# Fitting an antibody to acyl carrier protein

The site on this Flavobacteriales acyl carrier protein poses a mixed chemical problem. Its helices and loops place greasy side chains, which tend to avoid water, beside acidic ones, which are costly to bury without a polar partner. An antibody Fv has to accommodate both.

Target sequence: MDEFKIRFNKLLVHKFGVHQNQIRPEAYFTKDLGADMLDIVELMLEFENEFNIAIPENEAEKLNTFGDAETYIRNVIENADS

Starting Fv: VH: QVQLQESGPGLVKPSETLSLTCTVSGFSDSFGLMHWVRQAPGKGLEWLGVILHTGTTFYNTPFTSRLTISVDTSKNQFSLKLSSVTAADTAVYYCARKKFLSGEHWGQGTLVTVSS VL: EIVLTQSPDFQSVTPKEKVTITCRASQSVGTILHWYQQKPDQSPKLLIKHASTLQSGIPSRFSGSGSGTDFTLTINSLEAEDAATYYCQQISSLPLTFGQGTKLEIK

Backbone model:
Amino acid sequence: MDEFKIRFNKLLVHKFGVHQNQIRPEAYFTKDLGADMLDIVELMLEFENEFNIAIPENEAEKLNTFGDAETYIRNVIENADS
Amino acid sequence: QVQLQESGPGLVKPSETLSLTCTVSGFSDSFGLMHWVRQAPGKGLEWLGVILHTGTTFYNTPFTSRLTISVDTSKNQFSLKLSSVTAADTAVYYCARKKFLSGEHWGQGTLVTVSS
Amino acid sequence: EIVLTQSPDFQSVTPKEKVTITCRASQSVGTILHWYQQKPDQSPKLLIKHASTLQSGIPSRFSGSGSGTDFTLTINSLEAEDAATYYCQQISSLPLTFGQGTKLEIK
Repeated sequence: MDEFKIRFNKLLVHKFGVHQNQIRPEAYFTKDLGADMLDIVELMLEFENEFNIAIPENEAEKLNTFGDAETYIRNVIENADS
Repeated sequence: QVQLQESGPGLVKPSETLSLTCTVSGFSDSFGLMHWVRQAPGKGLEWLGVILHTGTTFYNTPFTSRLTISVDTSKNQFSLKLSSVTAADTAVYYCARKKFLSGEHWGQGTLVTVSS
Repeated sequence: EIVLTQSPDFQSVTPKEKVTITCRASQSVGTILHWYQQKPDQSPKLLIKHASTLQSGIPSRFSGSGSGTDFTLTINSLEAEDAATYYCQQISSLPLTFGQGTKLEIK
């Protein structure tokens, strides 16, 4: 498990109370995890803070699963470093 | 085990500021989202606003000019201030803590009457 | 602002009967709609999260369904203790809104 995944999982477990076994790429924040719109806003703010990135609202709307979020954040981080 | 208790004066004069405190106990780590909801006597529930753990607030549209929600993390207290009250602001005021993937917890509510 | 319209406003119901309460949203809320129960002089209690997810400690006679704009709360065999006012709430869009409520009374 790489450093990004360790940080991603720690954030979800410690800040949001997600159990490790709930962090599946296909799991929806809303229907599988019970998140409402404000939970999603809070998730995106925490992702921005943890990874020092920006997630514009139009991009945040596309992030519906842990996999979506992970893919987006990795891509933003990799492009910023290049 | 999370418990919420609203407190504040039960009577407020028109044009003054309604001020309430919600004291939260029984949580061990992160606070959740703190909502304020009110209910006029015999009426339905009305969402007032929320404060996120980052301090960001969102208010219901009619209240944006009169409502302030704040947090004092050193006291585990969330506050509501509603300025320029009228009789229309008479209601039971509830605080509620909602945490992602956890249940939600409501205070028992406190009646605030706006009267001369 | 998303308006939630519940039906009926009020219903008098015989124990053991099936009760259906509807909530219609003025625009789509996906599945991000909750149902609350409120008994006299009590705070609201979350029954169903995200249209259909029954909360822990809530009797299995309660169920929810729907997506988009049309949602239903069902009580399959009404008990006397279910006399209460029921509210739907959407958390899909700010500002958060509640339906006007449905009061159930027991005959």

All structures and shifts in binding described here are computed from modelled interfaces, not measured. Antibody residues are labelled heavy or light and numbered sequentially along each chain. Each design modifies the working design, the best so far.

## Design 1

Q: Does heavy Val50→Glu compromise binding relative to the starting Fv?

A: Yes, it is predicted to. This CDR-H2 valine rests against target Leu38, and with glutamate no reliable pose emerges. A charge probably sits poorly beside that hydrocarbon side chain. The start remains the working design.

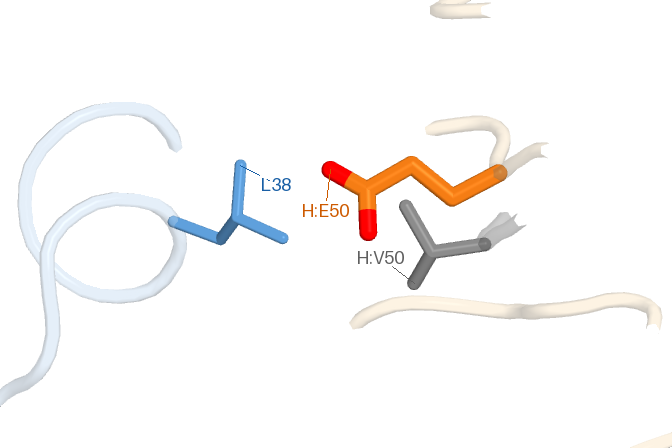
Heavy Val50→Glu beside target Leu38, with the old side chain gray, the new one orange and target residues blue. In every panel, a dashed line is a polar contact in that particular model; the text follows the consensus of the predictions, so the two can differ.

## Design 2

Q: Are light His50→Val and Leu94→Phe likely to make the antibody stickier?

A: No, predicted binding is about unchanged, and neither is kept. In CDR-L2, valine still touches target Gly34 but gives up the hydrogen bond to its backbone and the contact with Ala35. In CDR-L3, phenylalanine reaches target Leu38 as well as Met37. Light His34 gains a hydrogen bond to target Asp36, and light Lys49 a salt bridge to target Asp39, so gains and losses may cancel.

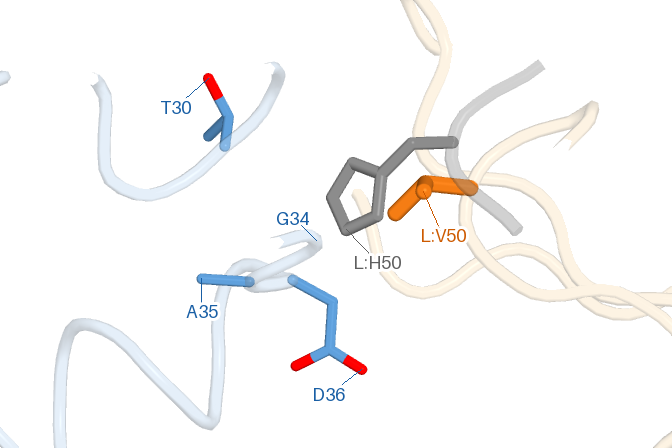
Light His50→Val with target Thr30, Gly34, Ala35 and Asp36.

## Design 3

Q: Were the antibody to carry heavy Thr56→Ser and light Leu96→Tyr, how would it fare?

A: Worse than the working design, by prediction, so both are dropped. The threonine grazes target Leu45, while the leucine lies against target Leu38. A larger, more polar tyrosine might crowd that contact, but with two changes and no trustworthy pose, the cause stays open.

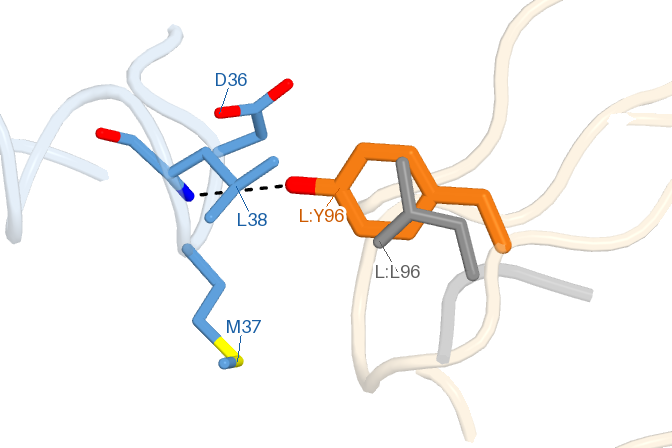
Light Leu96→Tyr with target Asp36, Met37 and Leu38.

## Design 4

Q: Would switching to heavy Asp29→His improve our candidate?

A: No, it is a predicted sideways step. Either CDR-H1 residue only brushes target His14, which suggests that the charge matters little at this edge. Aspartate stays.

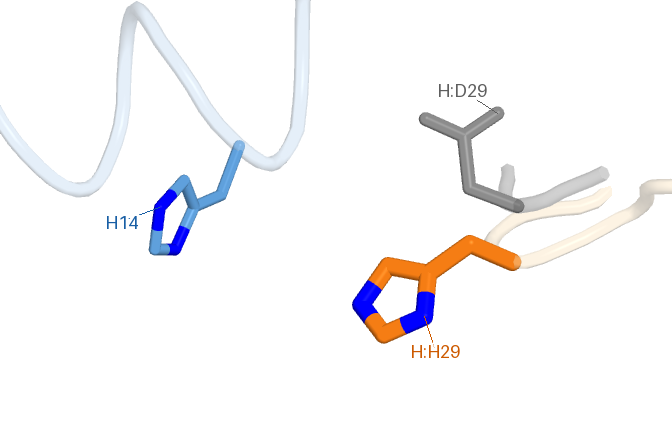
Heavy Asp29→His near target His14.

## Design 5

Q: Is heavy His53→Tyr deleterious to binding?

A: No, it is modelled as neutral. The CDR-H2 histidine touches and hydrogen-bonds to target Glu42 and Glu46. Tyrosine remains against Glu46 but bonds to target Lys15 instead, apparently an even trade. Histidine stays.

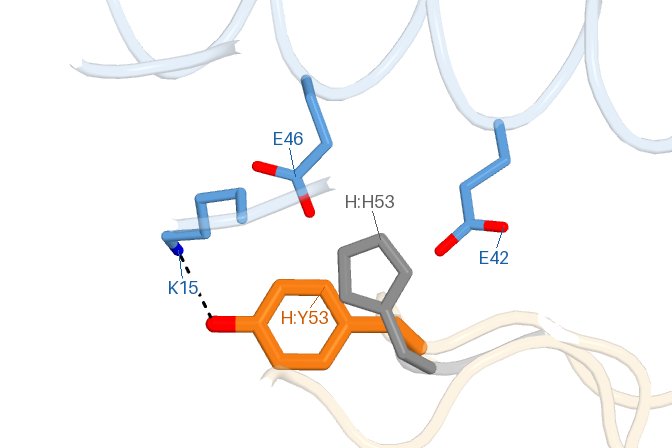
Heavy His53→Tyr with target Lys15, Glu42 and Glu46.

## Design 6

Q: Do heavy Val50→Ile and light Ser93→Asn compromise binding?

A: No, the pair is predicted to match the working design, which stands. Isoleucine preserves the nonpolar contact with target Leu38, plausibly why it is tolerated where glutamate is not. Asparagine, like serine, merely skims target Met37. A new salt bridge between heavy Lys98 and target Asp39 brings no evident net gain.

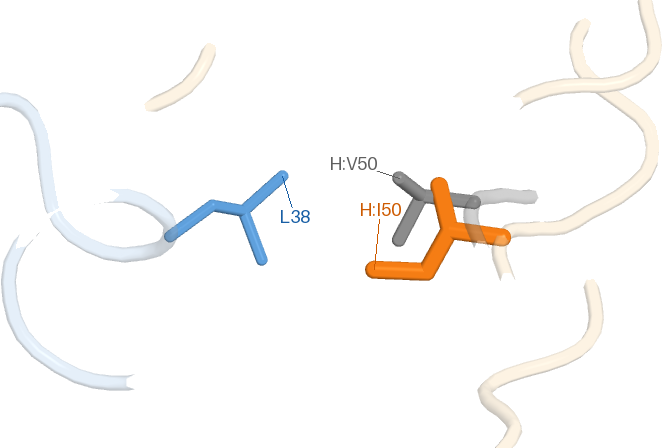
Heavy Val50→Ile beside target Leu38.

## Design 7

Q: Are heavy Phe31→Gln and light Ile91→Ala likely to tighten the antibody's grip?

A: Yes, tighter binding is predicted, and both enter the working design. In CDR-H1, phenylalanine has no lasting target contact, while glutamine just reaches target Lys15. In CDR-L3, alanine retains isoleucine's contact with target Asp36 and its backbone-to-backbone hydrogen bond with target Met37. Light Leu94 now also meets target Leu38. The smaller side chain may let this loop settle closer, but neither change is tested alone.

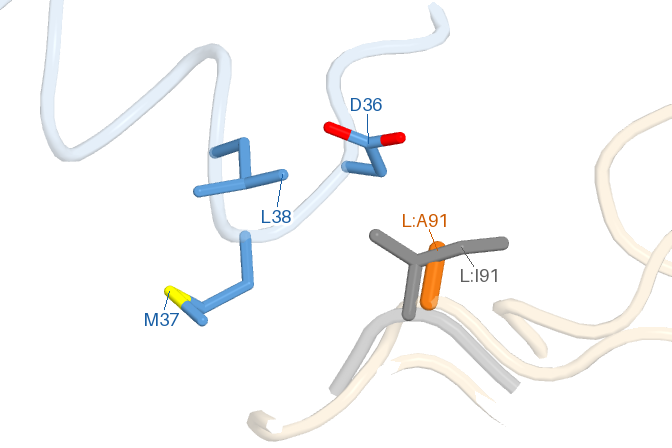
Light Ile91→Ala with target Asp36, Met37 and Leu38.

## Design 8

Q: With light Ser92→Gly, how would the antibody fare?

A: It is expected to be on par with the working design. Both CDR-L3 residues scarcely touch target Met37, so the hydroxyl seems to contribute little. Serine stays.

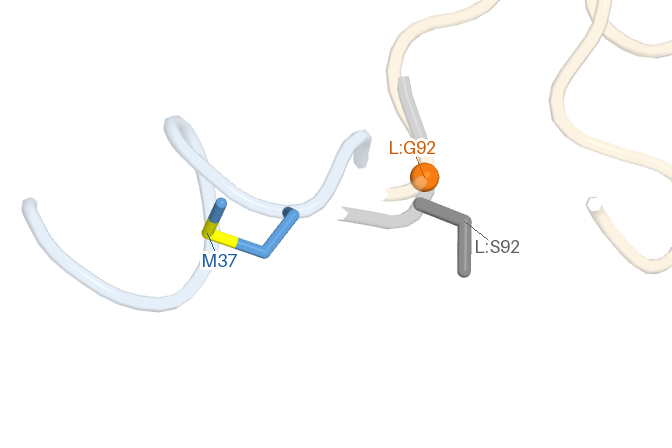
Light Ser92→Gly near target Met37.

## Design 9

Q: Would trading the working design for the light His50→Ile variant be an improvement?

A: No, it is a lateral move in the predictions and is not adopted. Histidine now touches target Thr30 and Gly34 and hydrogen-bonds to the backbone of Gly34 and Ala35. Isoleucine keeps only the Gly34 contact, and heavy His53 loses hold of target Glu42. As in Design 2, light His34 and Lys49 engage target Asp36 and Asp39, perhaps compensating.

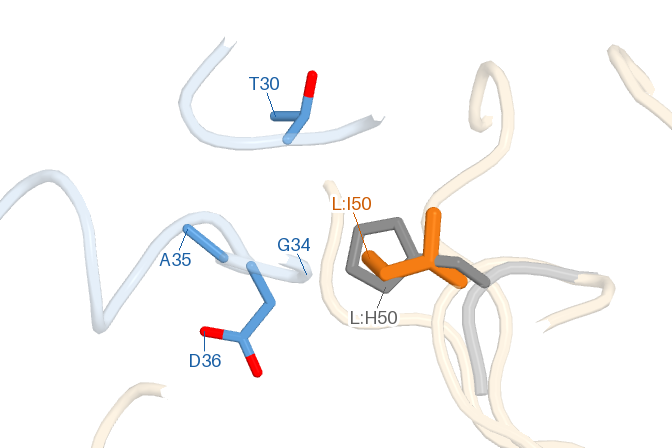
Light His50→Ile with target Thr30, Gly34, Ala35 and Asp36.

## Design 10

Q: Are heavy Thr54→Val and light Lys49→Arg harmful to binding?

A: No, their computed effect is neutral, and neither is kept. The CDR-H2 valine settles against target Leu45 and Glu46, which threonine only grazes. The framework arginine preserves lysine's hydrogen bond to the target Gly34 backbone and adds a salt bridge to Asp39. Possibly offsetting this, packing is lost between heavy His53 and target Glu46, and between light His50 and target Thr30.

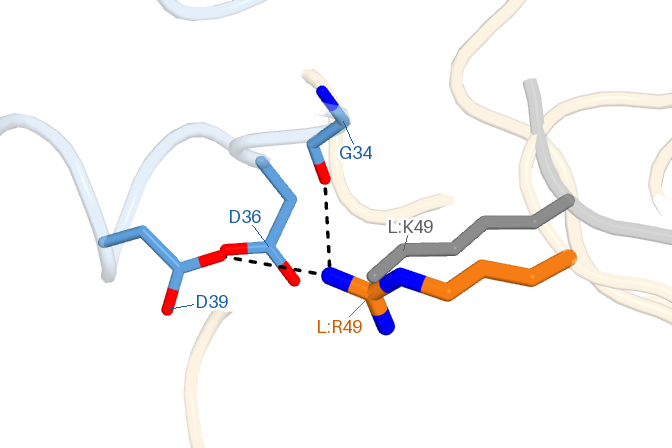
Light Lys49→Arg with target Gly34, Asp36 and Asp39.

## Design 11

Q: Does heavy Phe100→Val weaken binding?

A: No, predicted binding holds level. The CDR-H3 ring lies against target Phe16, Leu33, Ala35, Asp39 and Leu43. Valine loses Leu33 and Leu43 but keeps the rest, so a smaller hydrophobic group seems sufficient. Meanwhile, light His34 and His50 gain hydrogen bonds to target Asp36, and heavy His53 loses contacts with target Glu42 and Glu46. Phenylalanine stays.

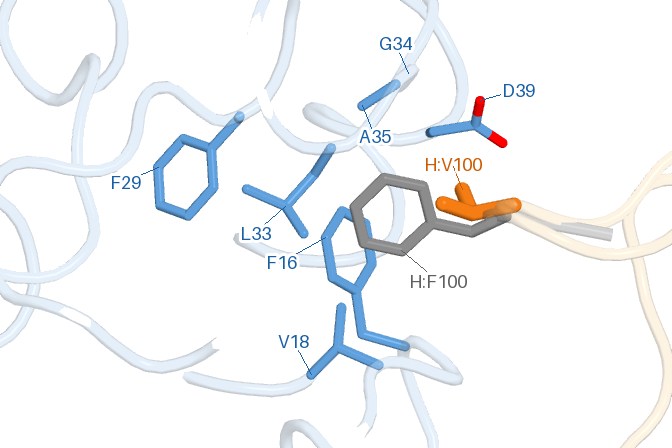
Heavy Phe100→Val with target residues including Phe16, Leu33, Ala35 and Asp39.

## Design 12

Q: Is heavy Ser30→Asp likely to make the antibody stickier?

A: No, little difference is predicted. The CDR-H1 serine only brushes target His14 and Gly17, and aspartate makes no consistent contact, so there seems little to lose. Serine stays.

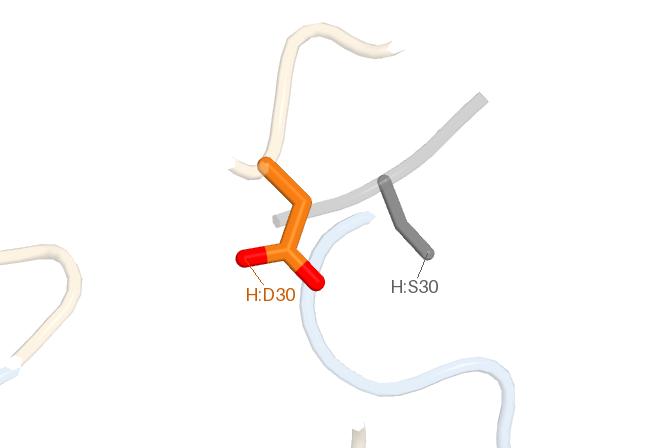
Heavy Ser30→Asp, with the old antibody overlaid on the new pose and no target residue near enough to draw.

## Design 13

Q: Were the antibody to carry heavy Phe100→Gln, how would it compare with the working design?

A: It is predicted to fare worse and is dropped. Of the ring's packing partners, only target Phe16 remains, although glutamine hydrogen-bonds to the target Leu33 backbone. Neighbouring heavy Leu101 shifts from target Val18 and Leu33 to Gly17. Since valine is tolerated, polarity is a likelier problem than loss of the ring.

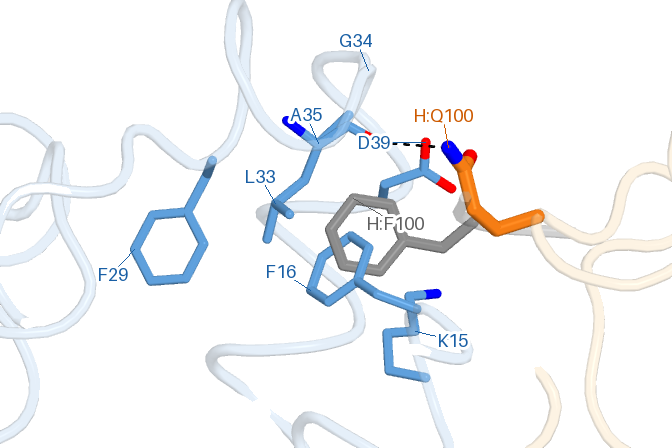
Heavy Phe100→Gln with target residues including Phe16, Leu33, Ala35 and Asp39.

## Design 14

Q: Would adopting light His50→Trp improve our candidate?

A: No, it is a predicted setback, so histidine stays. Tryptophan keeps the contacts with target Thr30 and Gly34, including the Gly34 hydrogen bond, and touches Ala35 instead of bonding to it. The contacts do not explain the outcome, since valine and isoleucine manage without either bond. Bulk may be the difficulty.

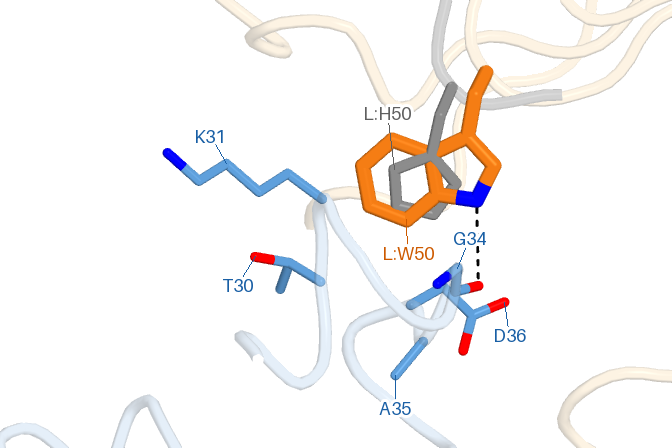
Light His50→Trp with target Thr30, Lys31, Gly34, Ala35 and Asp36.

## Design 15

Q: Is heavy His35→Ile deleterious to binding?

A: No, it is predicted to be advantageous and joins the working design. The CDR-H1 histidine hardly reaches target Leu38, whereas isoleucine sits against it, probably giving it a more fully nonpolar enclosure. Heavy Lys98 also meets target Leu38, and heavy Leu52 and Thr56 settle onto target Leu45. These gains appear to outweigh heavy His53 losing its bond to target Glu42 and its packing against Glu42 and Glu46.

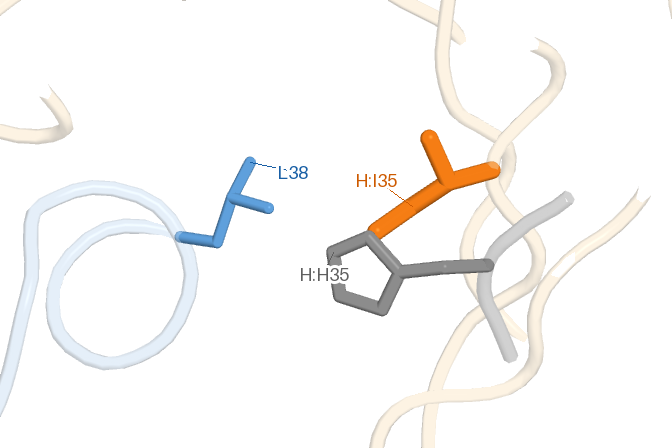
Heavy His35→Ile beside target Leu38.

## Design 16

Q: Does heavy Leu52→Trp compromise binding?

A: No, it is a predicted improvement and is carried forward. The CDR-H2 leucine touches target Glu42 and Leu45. Tryptophan keeps both, adds target Leu38 and Val41, and hydrogen-bonds to the Leu38 backbone. A broad ring bearing an NH donor seems well suited to this helix face. Heavy Phe58 loses contact with target Val41, while heavy His53 again rests on target Glu46.

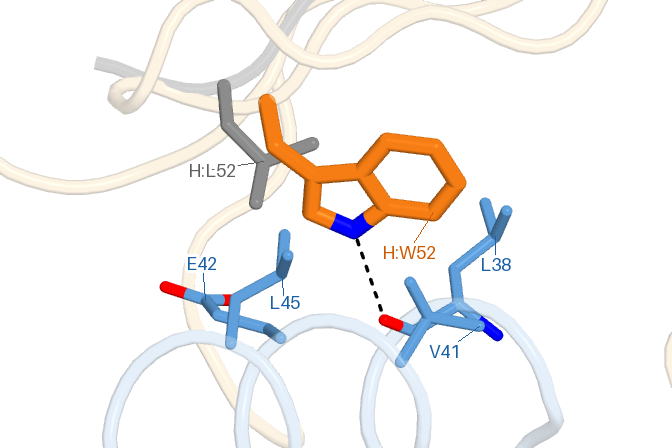
Heavy Leu52→Trp with target Leu38, Val41, Glu42 and Leu45.

## What this target wants

Design 16 is the best overall, with predicted binding far better than the start. It carries heavy Phe31→Gln, His35→Ile and Leu52→Trp, plus light Ile91→Ala.

Final Fv: VH: QVQLQESGPGLVKPSETLSLTCTVSGFSDSQGLMIWVRQAPGKGLEWLGVIWHTGTTFYNTPFTSRLTISVDTSKNQFSLKLSSVTAADTAVYYCARKKFLSGEHWGQGTLVTVSS VL: EIVLTQSPDFQSVTPKEKVTITCRASQSVGTILHWYQQKPDQSPKLLIKHASTLQSGIPSRFSGSGSGTDFTLTINSLEAEDAATYYCQQASSLPLTFGQGTKLEIK

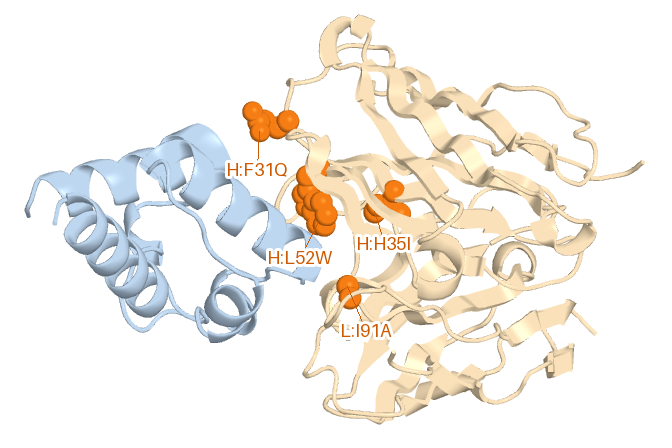
The final complex, with the target pale blue, the antibody pale orange and side chains that differ from the start as orange spheres.

The predictions favor a hydrophobic enclosure for target Leu38, built from heavy Leu33, Ile35 and Val50 and light Leu96, with heavy Trp52 extending along the helix to target Leu45. They also favor a nonpolar side chain, phenylalanine or valine, at heavy position 100 against target Phe16.

Polar partners serve the acids in the final model: heavy Lys98 pairs with target Asp36 and Asp39, and heavy His53 with target Glu46, although designs that add salt bridges bring no net gain. Light position 91 bonds through its backbone, and alanine there is favored in combination with heavy Gln31.

The predictions argue against glutamate at heavy position 50, glutamine at heavy 100, tryptophan at light 50, and light Tyr96 paired with heavy Ser56. Lone changes at the fringe matter little, and the clearest predicted gains come from closer nonpolar packing around target Leu38.